Recognition of a Treponema phagedenis DUF1284 protein by a minibinder

The target was a DUF1284 domain-containing protein from Treponema phagedenis, possibly a single domain of the full protein. Its site consisted mainly of helices, with a nonpolar patch beside polar and positively charged side chains.

Target sequence: MGNTATIRPHHILCTRAFRGKGYSDDFLHTMRNIIERIKKERIVTIIYGGDTICSACPRYSDGKCETEAKVQNIDKNVIHFLGIEQRRYSYDEIDKIIAQKFTKPVFESICAQCEWKQQNICTYEDVIRPFV

Starting binder, 87 residues: SKLLSEEDEIALFSFFNKYAALGGDYEFINEGMDEAIKAAEENDKEAMLKVLDKAEEKLLKEKDFSEEQKEAIRESIKELREIIENN

Backbone model:
Amino acid sequence: MGNTATIRPHHILCTRAFRGKGYSDDFLHTMRNIIERIKKERIVTIIYGGDTICSACPRYSDGKCETEAKVQNIDKNVIHFLGIEQRRYSYDEIDKIIAQKFTKPVFESICAQCEWKQQNICTYEDVIRPFV
Amino acid sequence: SKLLSEEDEIALFSFFNKYAALGGDYEFINEGMDEAIKAAEENDKEAMLKVLDKAEEKLLKEKDFSEEQKEAIRESIKELREIIENN
């Protein structure tokens, strides 16, 4: 029985929108690996706090990155608007949550601080497309 | 009835996220957002107005914001206050 992919709330959005761009080669490999596991198993576990993707991010060095409060704020937005709990989800549940609650105004609010959204690398359409 | 509609909740969170994007104090923002969520869940108009009062007071202390940036934030607070007071 394989390990279930474990991600923090806002990484639900990032993994759906991923188009092969990121902070470093290590980050890219980690993102691809996590995405492939989620697509294959159709199960994901949500935790509040740093996950494997965070550990691969160069801006999360030493766990003392000045972006910690920013990342927690983004997670708080995702938790509030999408009702994401700290538990295991089938990906069918995640698909339904995105379809029902992730509107473009919600995207514009949650992701306003995200560099990838600001650079137009991550778009609303990227997040809502089927995760297959 | 709910203190804020879904659209008004988006406006409230957008206010906090805009403040954050200007380089605002994330600790203050996280605390204010928690208070706003609680006030909205409890339909507590007075608590919500206090959140906006605290935000306006904090804005006066922001040394790195331009006057244009401060005015934009004040306008957002004014709009949210009107929404809350009319509910």
């Amino acid at each position: 029985m394989g390990n279930t992919a474990t991600i923090r709330p806002h990484h639900i959005l990032c993994t759906r929108a991923f188009r092969g761009k990121g902070y470093s080669d290590d980050f890219l490999h980690t993102m691809r690996n996590i995405i492939e596991r989620i697509k294959k198993e159709r199960i994901v576990t949500i935790i509040y706090g740093g996950d494997t993707i965070c550990s691969a991010c160069p801006r999360y060095s030493d766990g003392k990155c000045e972006t910690e409060a920013k990342v927690q704020n983004i997670d708080k937005n995702v938790i509030h608007f999408l009702g994401i709990e700290q538990r295991r989800y089938s990906y069918d549940e995640i698909d339904k949550i995105i379809a029902q609650k992730f509107t473009k105004p919600v995207f514009e609010s949650i992701c306003a601080q995200c560099e990838w959204k600001q650079q137009n690398i991550c778009t609303y359409e990227d997040v809502i497309r089927p995760f297959v | 009835s709910k203190l804020l509609s879904e659209e008004d909740e988006i406006a409230l969170f957008s206010f906090f996220n805009k403040y954050a994007a200007l380089g605002g104090d994330y600790e203050f923002i996280n605390e204010g957002m928690d208070e706003a969520i609680k006030a909205a869940e409890e339909n507590d108009k007075e608590a919500m107005l206090k959140v906006l009062d605290k935000a306006e007071e904090k804005l006066l202390k922001e040394k790195d914001f331009s006057e244009e940036q401060k005015e934009a934030i004040r306008e957002s607070i004014k709009e949210l206050r009107e929404i809350i007071e009319n509910n």

From the binder's first helix, Ile10 and Phe13 covered the patch around target Phe81, while Glu9, Ser14 and Asn17 made hydrogen bonds. Its second helix contributed Tyr26, Asn30 and Asp34. All structures and binding outcomes here were computed by a model, and none was measured experimentally. Each mutant was made from and compared with the parent sequence, the best design so far, which changed only where stated.

The first mutant was I10L/I37G. Binder Ile10 had rested on target Phe81, Pro105 and Val106, while Ile37 had grazed target Lys76 and His80. Predicted binding was essentially unchanged. Leucine kept the same partners and glycine had none; elsewhere, some hydrogen bonds disappeared and binder Ala21 reached target Ala112. Leucine, an isomer of isoleucine, apparently covered the patch adequately.

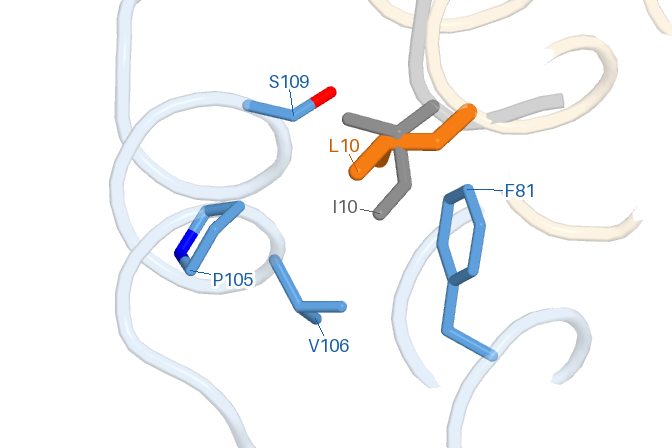
I10L beside target Phe81, Pro105, Val106 and Ser109, with the old side chain gray, the new one orange and target residues blue. Only one of the repeated predictions is pictured each time, with dashes for its possible hydrogen bonds; some don't hold up in repeat predictions, and the text doesn't count them.

In I29F/M33Y, aromatic rings replaced two binder residues that had brushed target Asn73, Met33 also lying near target Lys76 and Asn77. The pair was predicted to be severely damaging. The binder could not be placed reliably, perhaps because one or both rings crowded the interface.

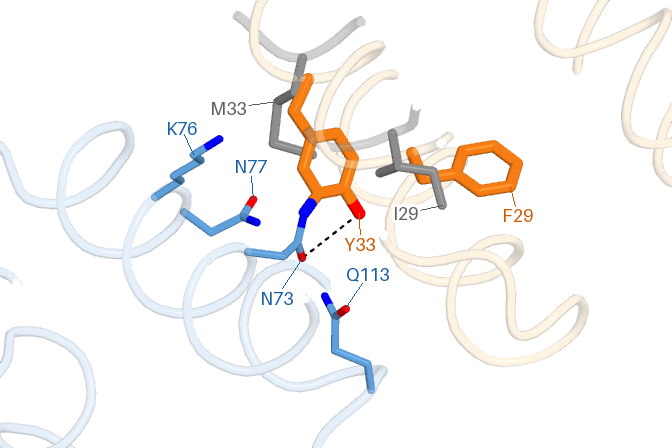
I29F/M33Y near target Asn73, Lys76, Asn77 and Gln113.

S14T added a methyl group to a binder serine that had hydrogen-bonded to target Ser109. Predicted binding was improved, and this mutant became the parent sequence. Threonine made the same bonds, so the contacts did not explain the gain, although its branching may have held the hydroxyl more steadily.

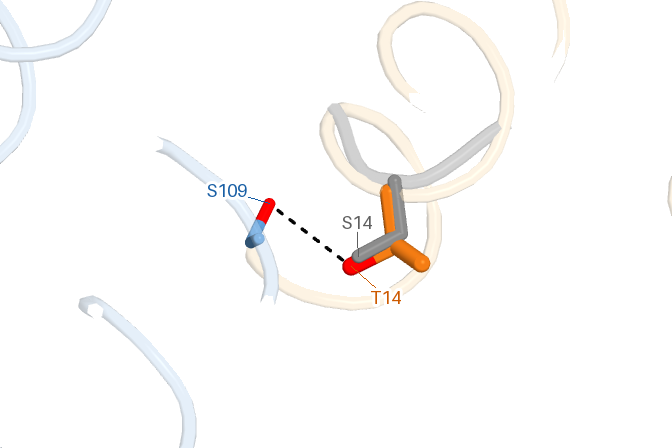
S14T beside target Ser109.

F13N/M33N put amides where binder Phe13 had lain against target His80 and Phe81, and Met33 against target Lys76. The mutant was far inferior by the score. No dependable complex emerged, plausibly because small polar groups could not replace the lost nonpolar surface.

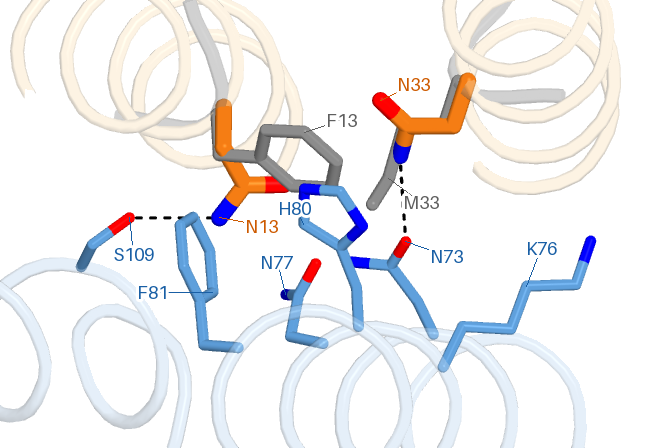
F13N/M33N near target Lys76, Asn77, His80 and Phe81.

M33L/D64K changed the same methionine on target Lys76, along with a binder loop residue that had no lasting target contact. It outperformed the parent sequence in silico, and both substitutions were carried forward. Leu33 settled against target Asn73, binder Ile37 gained contact with target His80, and Lys64 stayed off the interface. A better fit of leucine seemed likely, though the loop's charge reversal could also have contributed.

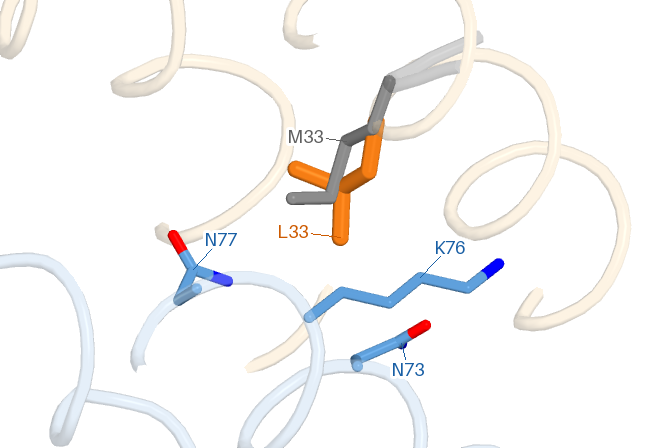
M33L with target Asn73, Lys76 and Asn77.

Before A21D/Y26F, binder Ala21 had touched target Ala112 and made a backbone hydrogen bond to target Gln118, while Tyr26 had covered target Ala69 and Lys70. The substitutions were expected to reduce affinity greatly. Asp21 formed a salt bridge with target Lys70 and met Gln113, Phe26 retained only Ala69, and binder Asn17 no longer packed against target Ser109. The new ion pair may not have repaid the lost contacts and the cost of stripping water from a carboxylate.

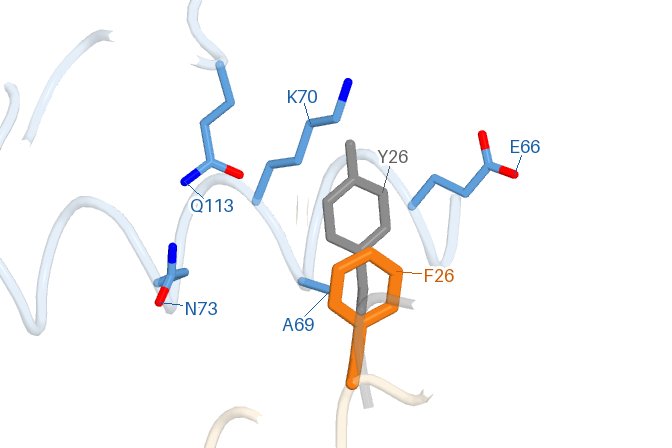
Y26F near target Ala69, Lys70 and Gln113.

N17L replaced the binder amide that had hydrogen-bonded to target Asn77 and to both the side chain and backbone of target Ser109. Predicted binding was sharply reduced, and the binder's position became uncertain. Leucine resembles asparagine in size but lacks its donor and acceptor, suggesting that these bonds anchored the interface.

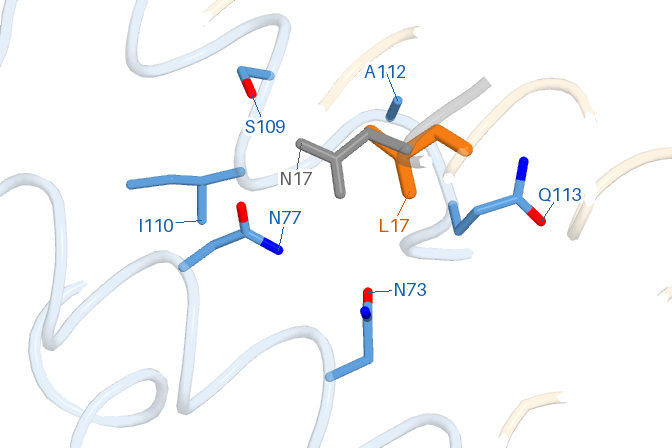
N17L among target Asn77, Ser109 and Gln113.

I37V shortened a binder side chain that had leaned on target Lys76 and His80. The substitution was predicted to be tolerated, without gain, and was not kept. Val37 made no persistent contact, while binder Phe13 reached target Asn77. As with the earlier glycine, packing at position 37 appeared dispensable.

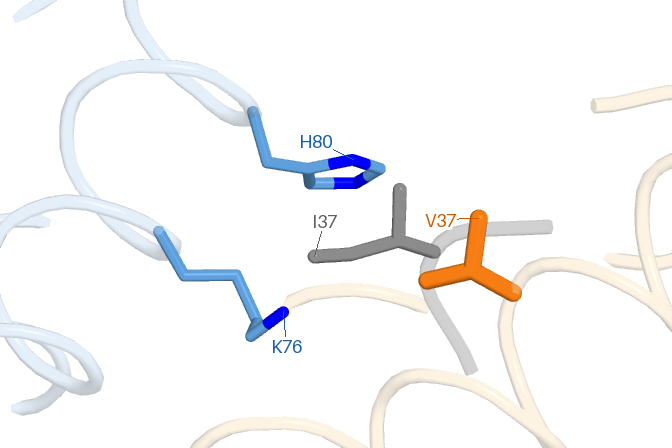
I37V beside target Lys76 and His80.

F13I exchanged the binder ring on target His80 and Phe81 for a branched aliphatic group. This mutant underperformed in silico. Ile13 kept both partners and binder Thr14 packed against target Ser109, but binder Ile10 lost target Val106. A flat ring probably suited the two aromatic neighbors better.

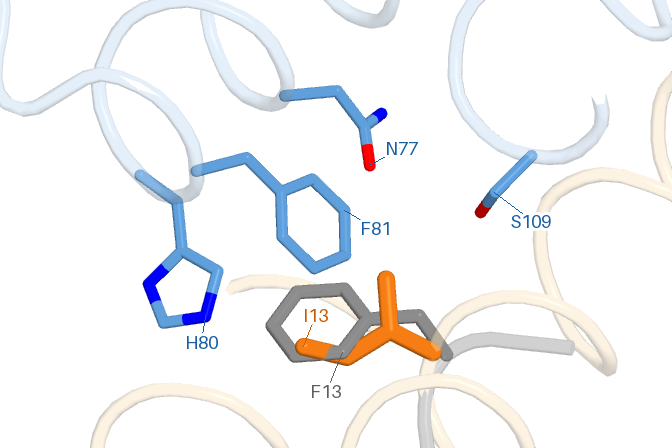
F13I with target Asn77, His80, Phe81 and Ser109.

I29P/N30H altered adjacent binder residues: Ile29 had skimmed target Asn73, and Asn30 had hydrogen-bonded to target Asn73 and Lys76. By the score, it was markedly inferior. Both positions preserved those contacts, although binder Tyr26 lost target Ala69. Proline, which lacks a backbone amide hydrogen, may have disturbed the second helix, but it was not tested alone.

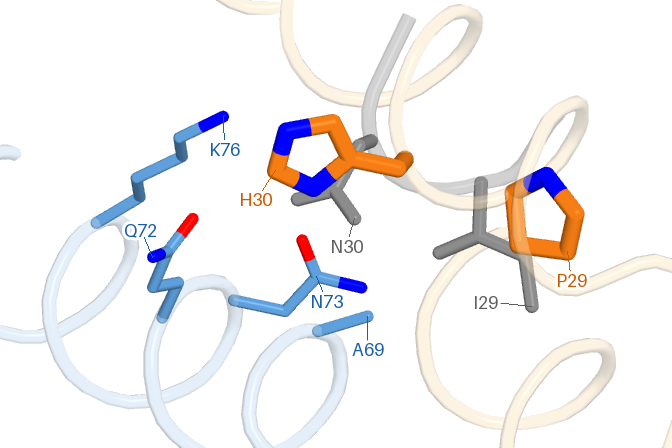
I29P/N30H near target Ala69, Gln72, Asn73 and Lys76.

I10M placed an unbranched chain where binder Ile10 had met target Phe81, Pro105 and Val106. It was predicted to be highly damaging. Methionine touched the same residues, and binder Ile37 lost target His80, which hardly explained so large an effect. The patch may have preferred a compact, less flexible side chain.

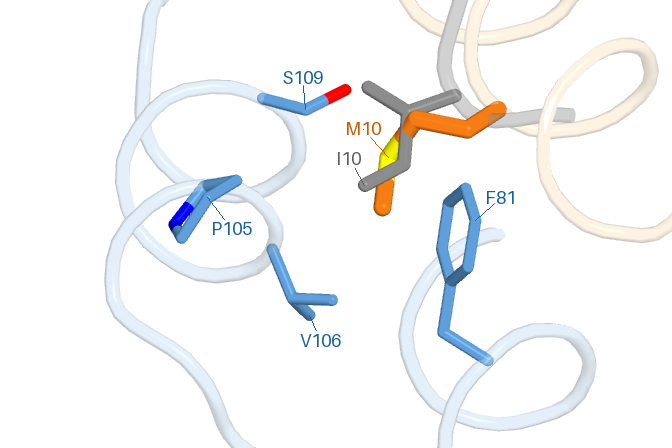
I10M against target Phe81, Pro105 and Val106.

I10V/A21L trimmed that isoleucine and enlarged binder Ala21, which had contacted target Ala112 and Gln118. Predicted binding was reduced. Val10 fell short of target Val106, Leu21 only brushed the target loop, and binder Asn17 lost its packing on target Ser109, though Tyr26 gained target Gln113. Too little bulk at position 10, too much at 21, or both could have been responsible.

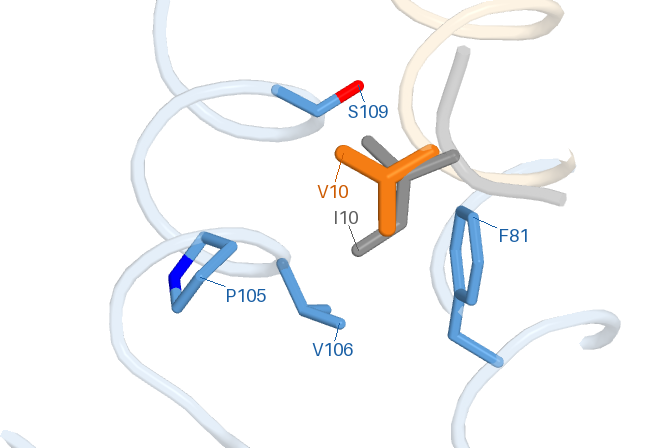
I10V against target Phe81, Pro105 and Val106.

In E6K/N30Y, binder Glu6 had lacked a stable partner, whereas Asn30 had hydrogen-bonded to target Asn73 and Lys76. The mutant was inferior by the score. Lys6 grazed target Phe81, and Tyr30 spread over target Gln72, Asn73 and Lys76, with a backbone hydrogen bond to Asn73. The added packing perhaps failed to offset the lost bond to Lys76 or the charge reversal.

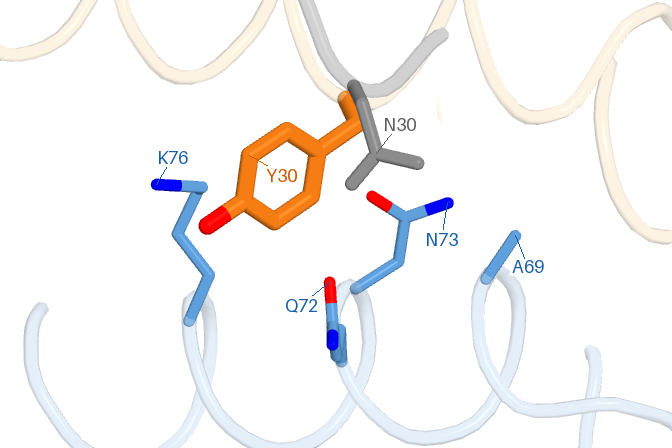
N30Y with target Ala69, Gln72, Asn73 and Lys76.

F13D/A20I changed binder Phe13, on target His80 and Phe81, and binder Ala20, on target Gln113. This combination was expected to reduce affinity severely. The model found no convincing bound arrangement. A charge against the nonpolar patch was a likely cause, possibly compounded by bulk at position 20.

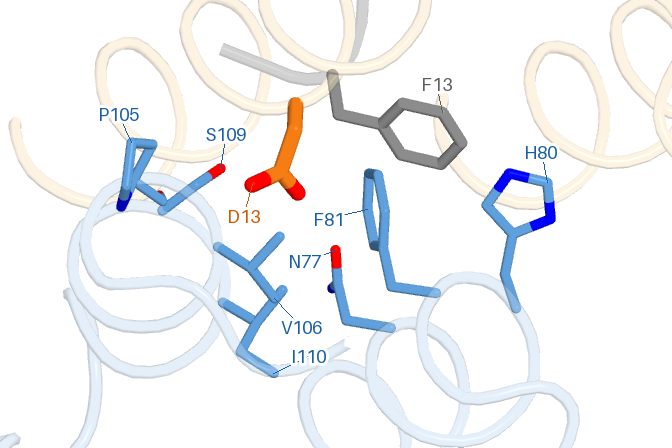
F13D, overlaid on the earlier design's pose, near target Asn77, His80 and Phe81.

I10H/A20H introduced histidines where binder Ile10 had covered target Phe81, Pro105 and Val106 and Ala20 had met target Gln113. It underperformed badly in silico and could not be positioned with any certainty. A polar ring may have been unsuited to the first site, too large for the second, or both.

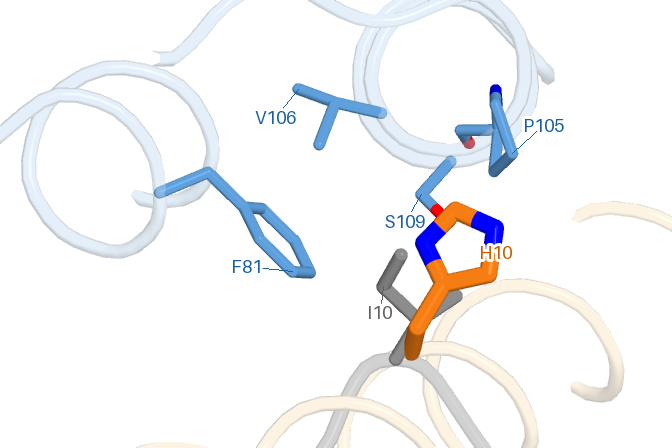
I10H near target Phe81, Pro105 and Val106.

I29K put a charge on a binder position that had lightly touched target Asn73. The substitution was predicted to be damaging. Yet Lys29 hydrogen-bonded to target Asn73 and Gln113, and binder Asn30 and Leu33 gained packing on target Lys76. The contacts left the result unexplained; immobilizing and partly dehydrating a lysine may have cost more than they returned.

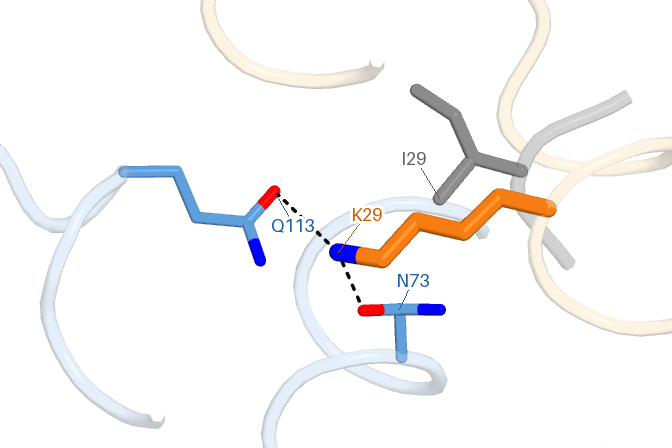
I29K beside target Asn73 and Gln113.

K18N/Y26E replaced binder Lys18, which had no regular partner, and Tyr26, which had lain over target Ala69 and Lys70. The mutant was superior by the score and became the parent sequence. Asn18 just reached target Ala112, and Glu26 retained only target Ala69, so contacts did not account for the gain. Both substitutions made the binder more negative, which may have suited the site's lysines at a distance.

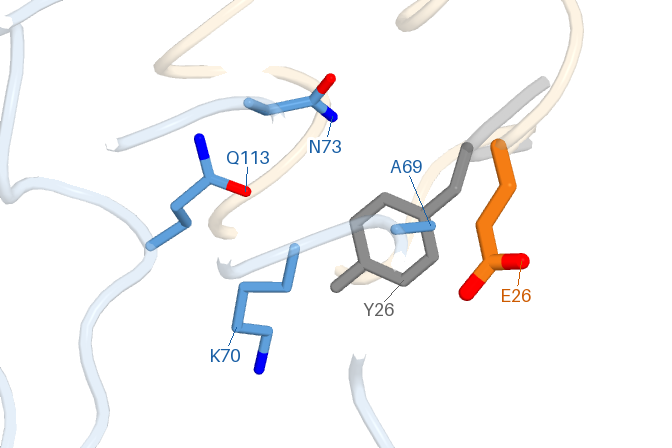
Y26E with target Ala69, Lys70, Asn73 and Gln113.

N17Q/E41R lengthened binder Asn17, hydrogen-bonded to target Asn77 and Ser109, and reversed the charge of binder Glu41, by then bonded to target His80. Predicted binding was greatly reduced, and no trustworthy complex resulted. The longer amide may have overshot its partners, although arginine could have shared the blame.

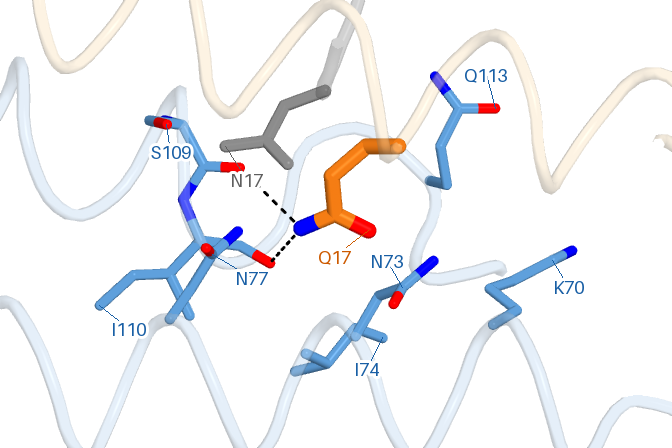
N17Q among target Asn73, Asn77, Ser109 and Gln113.

E6K/A21L altered binder Glu6, now at the fringe of target Lys101 and Val106, and Ala21, resting on target Ala112 and Gln113. The pair was predicted to be strongly damaging. Lys6 merely skimmed target Phe81, as Leu21 did the target loop; binder Asn17 lost its packing on Ser109, and Glu41 its bond to His80. Every mutant that enlarged Ala21 lost that Asn17 packing, hinting at a displaced helix, though none changed Ala21 alone.

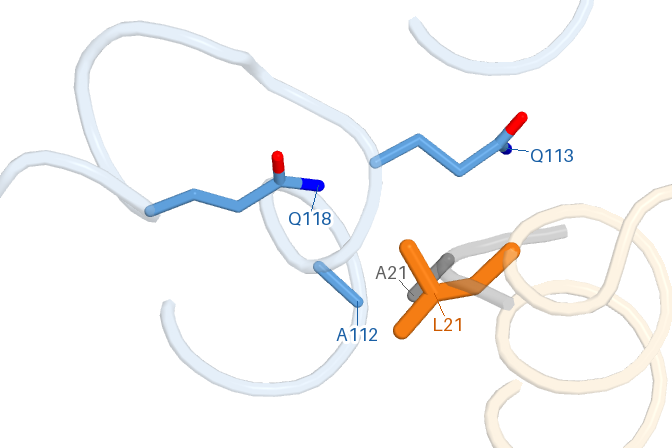
A21L beside target Ala112, Gln113 and Gln118.

The best design overall carried S14T/K18N/Y26E/M33L/D64K. It was far superior to the starting binder by the score, and its interface was predicted with confidence.

Final sequence: SKLLSEEDEIALFTFFNNYAALGGDEEFINEGLDEAIKAAEENDKEAMLKVLDKAEEKLLKEKKFSEEQKEAIRESIKELREIIENN

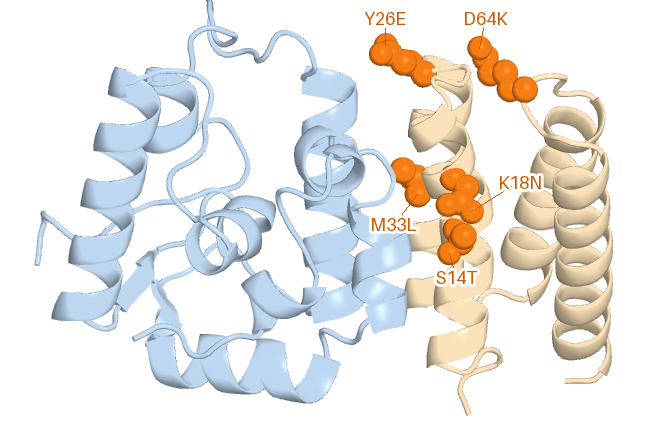
The final complex, with the target pale blue, the binder pale orange and side chains that differ from the start as orange spheres.

The predictions favored an interface carried by the binder's first helix: isoleucine or leucine at position 10 on target Phe81, Pro105 and Val106, phenylalanine at 13 against target His80 and Phe81, threonine at 14 on target Ser109, and asparagine at 17 bridging target Asn77 and Ser109. Alanines at 20 and 21 appeared to suit the target loop. On the second helix, the preferred design kept Asn30 and Asp34 paired with target Lys76 and added Leu33 and Glu26, each adopted alongside another substitution, while position 37 tolerated smaller residues. The predictions disfavored methionine at 10, loss of the ring at 13 and replacement of Asn17. They also argued, from paired substitutions only, against polar groups on the nonpolar patch and bulk at 20 or 21. No replacement tried for Ile29 was favorable, even one that added hydrogen bonds.